# Fitting a nanobody to a charged site on flavodoxin

A surface built from small residues and charged side chains offers a binder little to grip. This site on bacterial flavodoxin combined a loop of serine, alanine and glycine with two arginines and a glutamate. A nanobody had to fit closely against the loop while compensating any charges that it shielded from water.

Target sequence: MSKILVAYFSASGVTARAAQAIAAAVGGDLYEIAPAQPYTAADLDWTNKQSRSSLEMRDTACRPALAAAVENIQQYDTVFVGFPIWWGIEPRAVDTFLESGDFSGKVMVPFSTSGGSAMPPAERHLREQYPALTWEAGQLVTPRTAGAWAQSALGQ

Starting nanobody: QVQLVESGGGLVQAGGSLRLSCAASRSILSKYIVGWYRQAPGKQRELVADIFINGGTDYADSVKGRFTIARDNAKNTAYLQMNSLKPEDTAVYYCNALRLGVLSATLWGQGTQVTVSS

Computed backbone of the complex, before any changes:
């Protein structure tokens, strides 16, 4: 039986609910990609060009520090990676996570939540940024669709 | 330690209304995503409503338009207003509160029974 990690970054909680549904559906372990410095409401104000989230997304080299490392990453064969779509791509904390450990040889399955953004640009960015990783097709999900999608993605 | 206490369940005739309350024992609920789950006999627990920290809400299709989730941070309480109740809404309703980040926590209430008679 393969071991499954469900890693996610969530700002409002929508992605966290989707990740919980995936983990329950496929028997995965949850890991929150939690920045060491939590986002405040002001940090998440996209209408402010000087907000932390706006500054981070403008800086392609930005890698926010994480609160905790994933324990025993080597045990997992499949890693779901979940995030809200920010500026059409993954938030920088997800990039920190992907660079914080050895994911070579694992099946990486991206998923995202969005009020209006599409999955393909974010998925393309992940494949281009991390071409050495094995990326499966990703999906835009909701908390209610995520579990069934994840089971289907694994052929369950 | 923070505790969640549900109240407001009971027996109601189809078409009726109930208001469920979820009170936290400490004044911190404003930092949590609050959700209502329900579980009917022989079925899996399902998420029926969420209210997020930014005030956004989400509903299961089966309850959309009939149920409204709200929070009152001053009273440290979340509510589920359930209108136009149907026998299919019969379940134990659970409040859930989720806090993200370094102070992460998941809290569950003990549940309150809602029974809708035809």

All structures and changes in binding described here came from computation, not measurement. Residues were numbered sequentially along each chain, without an antibody numbering scheme, and belong to the nanobody unless marked as the target's. Each variant was made from the best design so far, called the reference, and compared with it.

## The binding loops and the target's charges

The first variant was I53D/D58Y/G101K. In CDR2, I53 had grazed target S12 and D58 had grazed target R144, while the backbone of G101 in CDR3 had hydrogen-bonded to target E32. In our computational screen, the combination was predicted to weaken binding greatly. No reliable complex emerged, and the three changes in charge could not be judged separately.

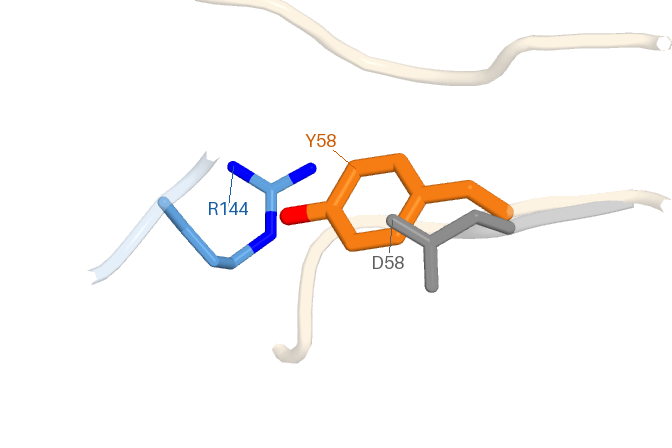
D58Y beside target R144, laid onto the reference pose, with the old side chain gray, the new one orange and target residues blue. These views use one predicted model apiece and draw its polar contacts as dashes; a bond that most other predictions lack is treated as absent in the text.

V34Y/D50S changed two neighbors of target R17: V34 in CDR1 had brushed it, and D50 in CDR2 had lain against it in a salt bridge. With these mutations, predicted binding was much poorer, and the nanobody found no convincing placement. Serine cannot balance arginine's charge, a plausible cost, although the bulky tyrosine may also have interfered.

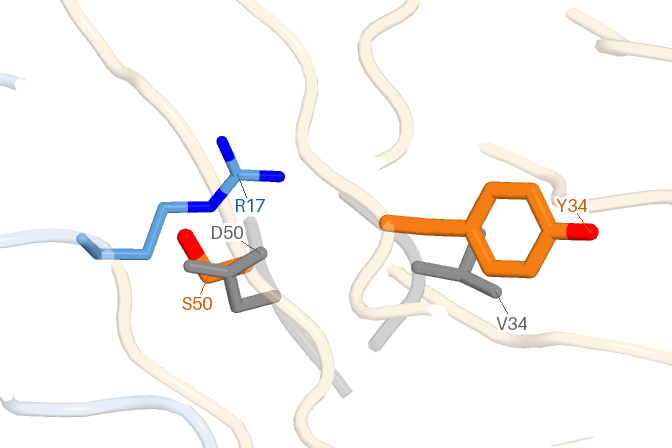
D50S and V34Y near target R17.

Next came N54D/L98M/G101Q. N54 had lightly touched target S12, L98 had skimmed target A16, R17 and Q20, and G101 had bonded to target E32. This variant was dropped, with weaker predicted binding. Yet M98 rested against target Y8, A16 and Q20, and framework Y37 gained a hydrogen bond to target Q20. Q101 kept the backbone bond, met target P38 and bonded to the backbone of target Y39. These added contacts did not explain the decline.

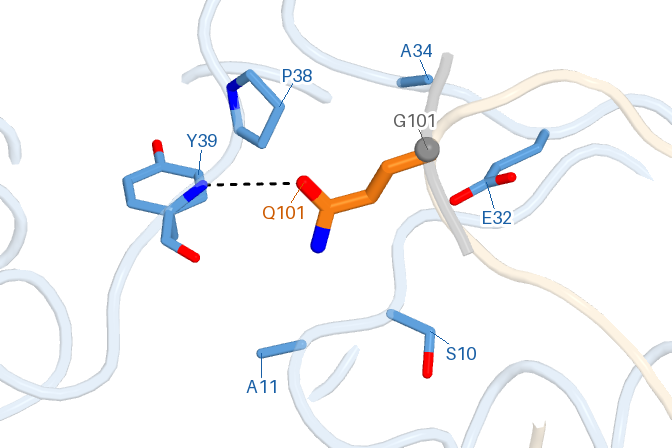
G101Q among target E32, A34, P38 and Y39.

In K31E/V34L/L100G, K31 had made no lasting contact, V34 had brushed target R17, and L100 had nestled against target S10 and E32. Predicted affinity after these mutations was sharply reduced, with no dependable pose. Glycine removed the leucine's contact surface and probably loosened CDR3, though either companion mutation could have contributed.

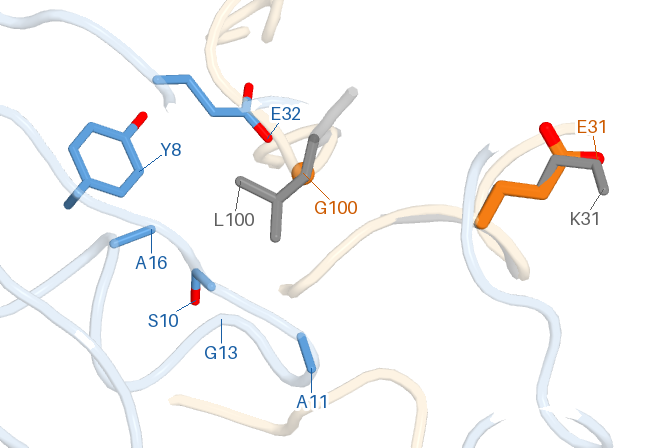
L100G and K31E, laid onto the reference pose, with target Y8, S10 and E32.

G35A/G101S replaced two glycines, one at the edge of target R17 and one bonded to target E32. With both in place, the nanobody plausibly bound far less well, since the model could not settle on a complex. Even small side chains can crowd a tight space or restrict the backbone, but which position suffered was unclear.

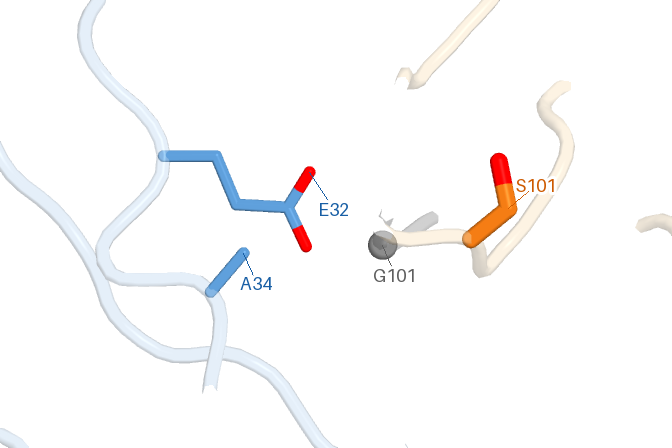
G101S near target E32 and A34, laid onto the reference pose.

## CDR2 and its neighbors at the S12–V14 loop

I53H/Y59L altered two CDR2 residues that had only skirted the target, I53 at target S12 and Y59 at target R144. The nanobody ended up with much worse predicted binding and no credible pose. Such faint contacts did not account for this; the residues may have helped shape CDR2.

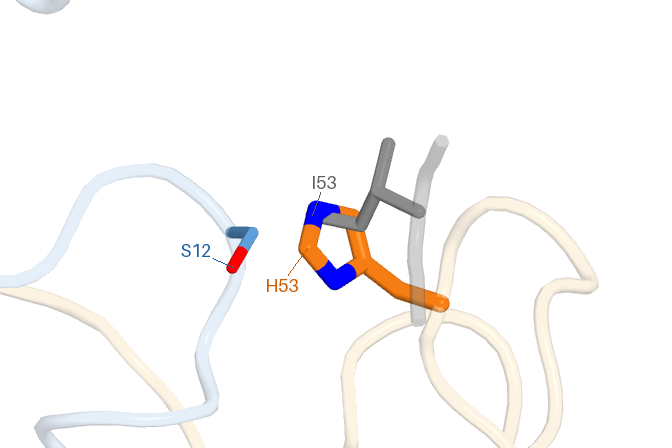
I53H beside target S12.

F52I/L100F exchanged hydrophobic shapes. F52 had lain over target G13 and V14, and L100 against target S10 and E32. The screen predicted a large loss of binding and gave no trustworthy arrangement. Hydrophobicity alone was apparently insufficient: branched isoleucine cannot reproduce a flat ring, and phenylalanine may not have fitted the leucine's space.

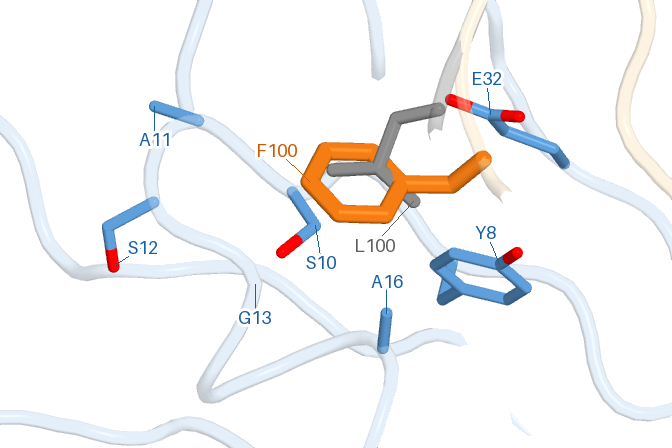
L100F with target Y8, S10, A16 and E32.

G35P/D50G/N54D involved G35's light contact with target R17, D50's salt bridge to that arginine, and N54's light contact with target S12. Binding was likely to be far poorer with this set, which could not be placed reliably. N54D had appeared earlier in an intact complex, so suspicion fell more on the rigid proline and the missing carboxylate.

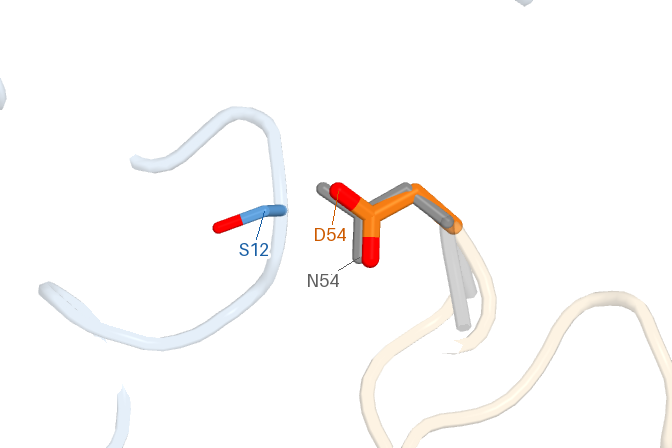
N54D near target S12, laid onto the reference pose.

In I33V/V34I/F52Y, I33 had rested on target G13, V34 had brushed target R17, and F52 had covered target G13 and V14. This variant was a keeper, predicted to bind much better, and it became the reference. Y52 now spanned target S12, G13 and V14, V33 reached both target G13 and R17, and I34 still only grazed the arginine. I53 settled against target S12, while L100 lost its contact with target E32. Tyrosine keeps the flat ring and adds a polar tip, which may have suited this serine-bearing loop, but the credit belonged to the three mutations together.

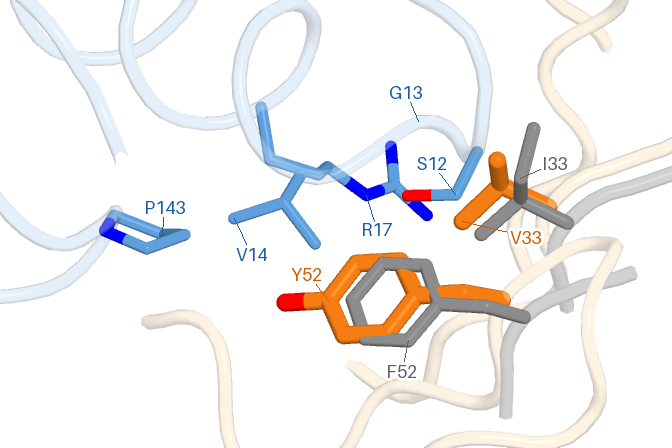
F52Y and I33V with target S12, G13, V14 and R17.

## CDR3 and the flanks of the site

G35W/L98V/G101Y changed G35, which had grazed target R17, L98, which by now leaned on it, and G101, still bonded to target E32. Predicted affinity fell steeply, and no clear binding mode remained. Two large rings in place of glycines could have caused crowding, while valine shortened the reach toward the arginine.

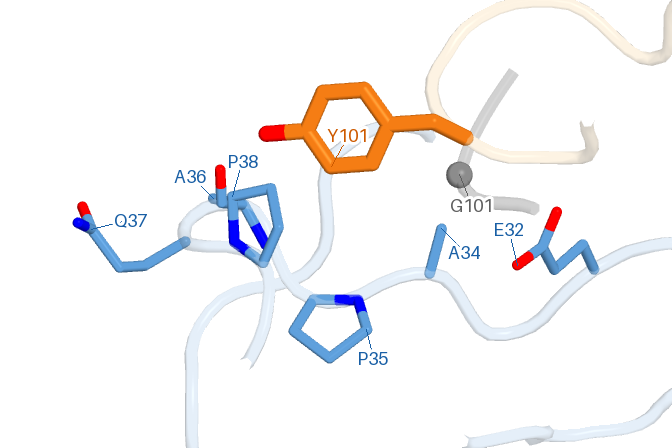
G101Y, laid onto the reference pose, near target E32, A34 and P38.

Y52D/I53N replaced the ring over target S12, G13 and V14 and the isoleucine that touched target S12 and shared a backbone-to-backbone hydrogen bond with it. The resulting nanobody plausibly bound much worse, as the model gave no secure pose. Short polar side chains probably covered the loop poorly and were costly to remove from water.

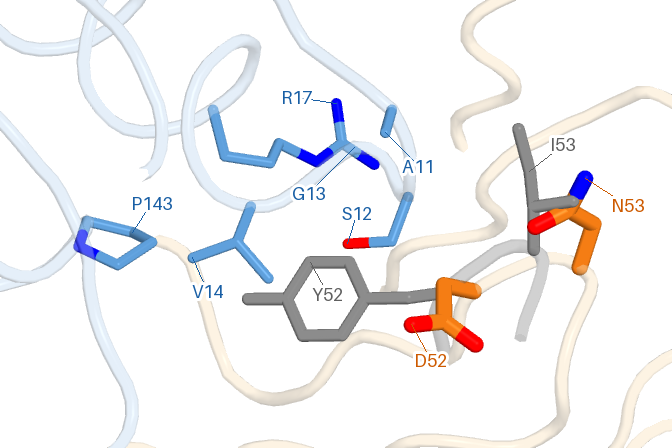
Y52D and I53N, laid onto the reference pose, against target S12, G13 and V14.

D50S/Y59R/G101A touched three polar links: D50's salt bridge with target R17, and the backbone hydrogen bonds of Y59 to target R144 and G101 to target E32. Here the nanobody ended up far weaker in the prediction, without a well-defined complex. Removing an acid and adding a base plausibly disfavored a site bearing two arginines.

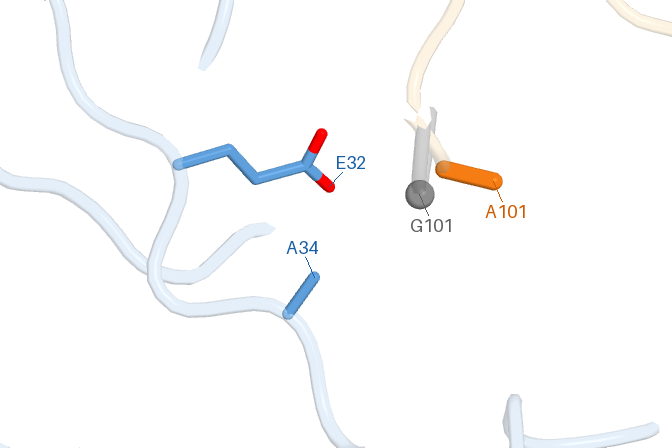
G101A beside target E32 and A34.

Y59F/G101L/V102P revisited the residues bonded to target R144 and E32, together with V102, which had lacked any persistent contact. The screen predicted weaker binding. Both backbone bonds survived, L101 met target P38, and P102 brushed target E32. The contacts offered no explanation, though replacing glycine and adding proline side by side may have strained CDR3.

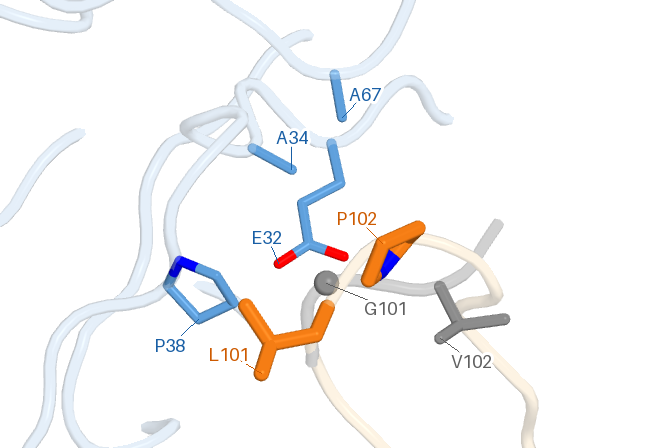
G101L and V102P near target E32, A34, P38 and A67.

## The rim of the interface and its center

I28T/I53L paired a CDR1 residue that had no stable target contact with the isoleucine resting against, and bonded to, target S12. With these mutations, binding was likely to be better, and the variant became the reference. L53 kept both interactions, T28 stayed clear of the target, and V33 lost its contact with target G13, so the contacts did not reveal the cause. Leucine branches farther from the backbone and may have eased the fit, or threonine may have suited CDR1 better.

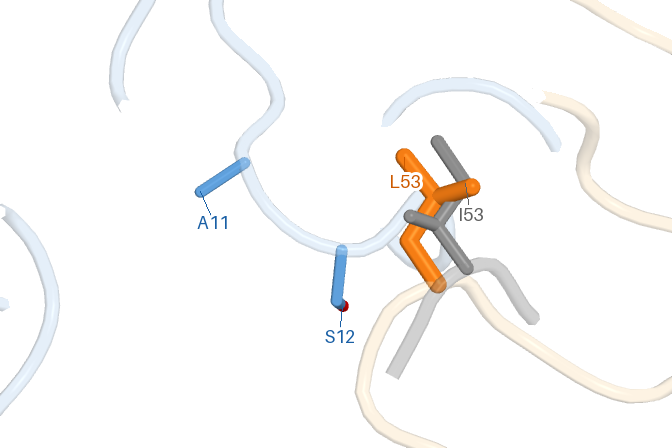
I53L beside target A11 and S12.

In G35S/D58T/G101R, G35 had grazed target R17, D58 had by this stage formed a salt bridge with target R144, and G101 had bonded to target E32. The variant was dropped for poorer predicted binding. S35 hydrogen-bonded to target R17, while R101 kept its backbone bond, touched target P38 and bonded to the backbone of target P35. V33 and L98 also gained contacts. However, T58 disengaged, Y59 lost its bond to target R144, and target R17 lost its hydrogen bond with Y37 and its close fit with D50. The disruption around the arginines probably outweighed the additions.

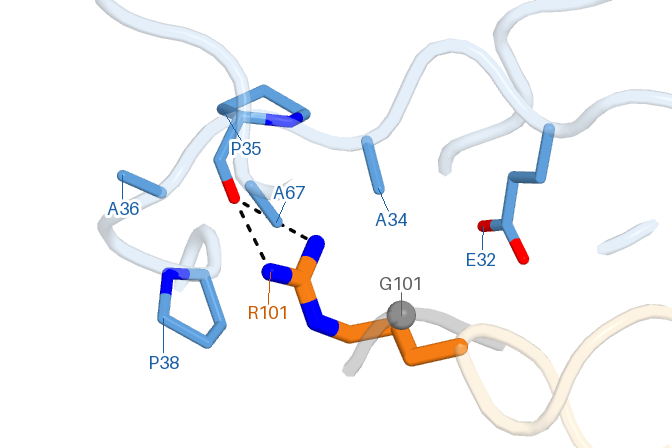
G101R among target E32, P35 and P38.

L100K/G101R/T106S altered CDR3, where L100 again lay against target S10 and E32, G101 bonded to target E32, and T106 skimmed target Q20. Predicted affinity was greatly reduced. Nevertheless, K100 hydrogen-bonded to target Y8 and the backbone of target S10, R101 bonded to target E32 and P35, S106 bonded to target Q20, and V33 regained target G13. Polar groups must give up water to form such bonds, so these may not have repaid the loss of leucine's snug fit.

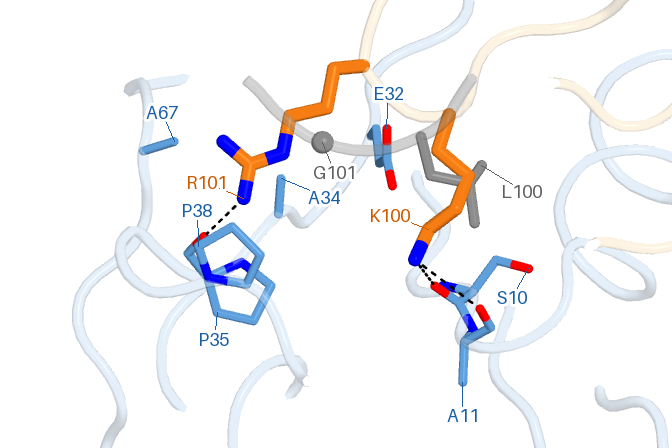
L100K and G101R near target S10, E32 and P35.

Y52G/L53I removed the ring covering target S12, G13 and V14 and restored isoleucine at the contact with target S12. With this pair, the nanobody plausibly bound far worse, and its modelled position became uncertain. Earlier references had accommodated I53, making the loss of the ring the likelier cause.

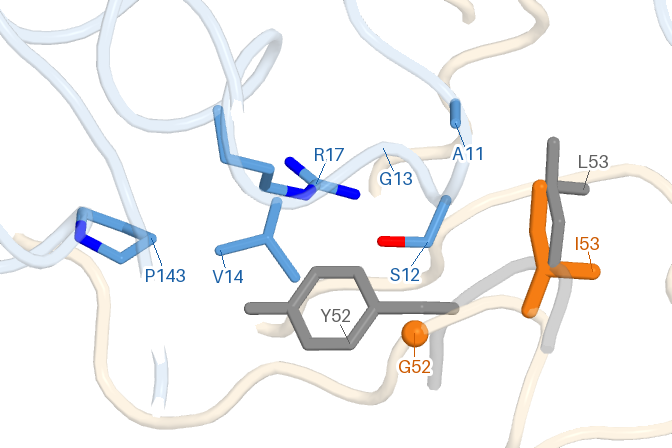
Y52G and L53I against target S12, G13 and V14.

Y52R/D58T replaced the same ring along with D58, the salt-bridge partner of target R144. The nanobody ended up with much weaker predicted binding and no reliable pose. A complex had persisted with D58T before, which pointed toward R52, a flexible cation that may have been repelled by the target's arginines.

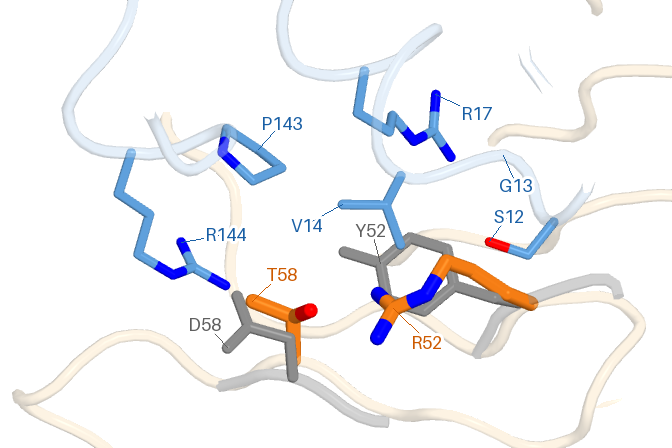
Y52R and D58T, laid onto the reference pose, with target V14, R17 and R144.

## The assembled interface

The best design carried I28T/I33V/V34I/F52Y/I53L. It was predicted to bind far better than the starting nanobody, with a confidently modelled interface.

Final nanobody: QVQLVESGGGLVQAGGSLRLSCAASRSTLSKYVIGWYRQAPGKQRELVADIYLNGGTDYADSVKGRFTIARDNAKNTAYLQMNSLKPEDTAVYYCNALRLGVLSATLWGQGTQVTVSS

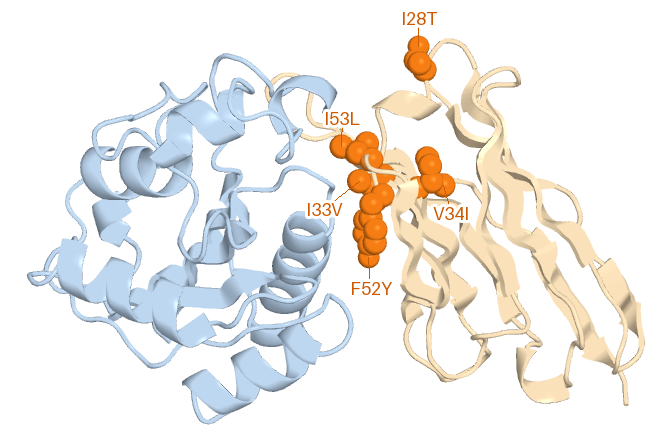
The final complex, with the target pale blue, the nanobody pale orange and side chains that differ from the start as orange spheres.

The predictions favored an aromatic ring at position 52, with tyrosine covering target S12, G13 and V14 in the best design. Beside it, L53 and N54 lay against target S12, with position 53 supplying a backbone hydrogen bond. They also favored an acidic partner for each target arginine. D50 paired with target R17, supported by hydrogen bonds from Y37 and N96, and D58 paired with target R144, supported by the backbones of L47 and Y59. In CDR3, the preferred arrangement was leucine at 100 against target S10 and E32, followed by glycine at 101 bonding to that glutamate.

The predictions argued against losing the ring at 52 or either acid, placing polar side chains at 53, and replacing L100, G35 or G101. Because mutations always came in groups, these remained patterns rather than isolated effects. Overall, modelled binding improved with modest changes of shape and polarity that preserved the charge pairs, while extra hydrogen bonds alone were a poor guide.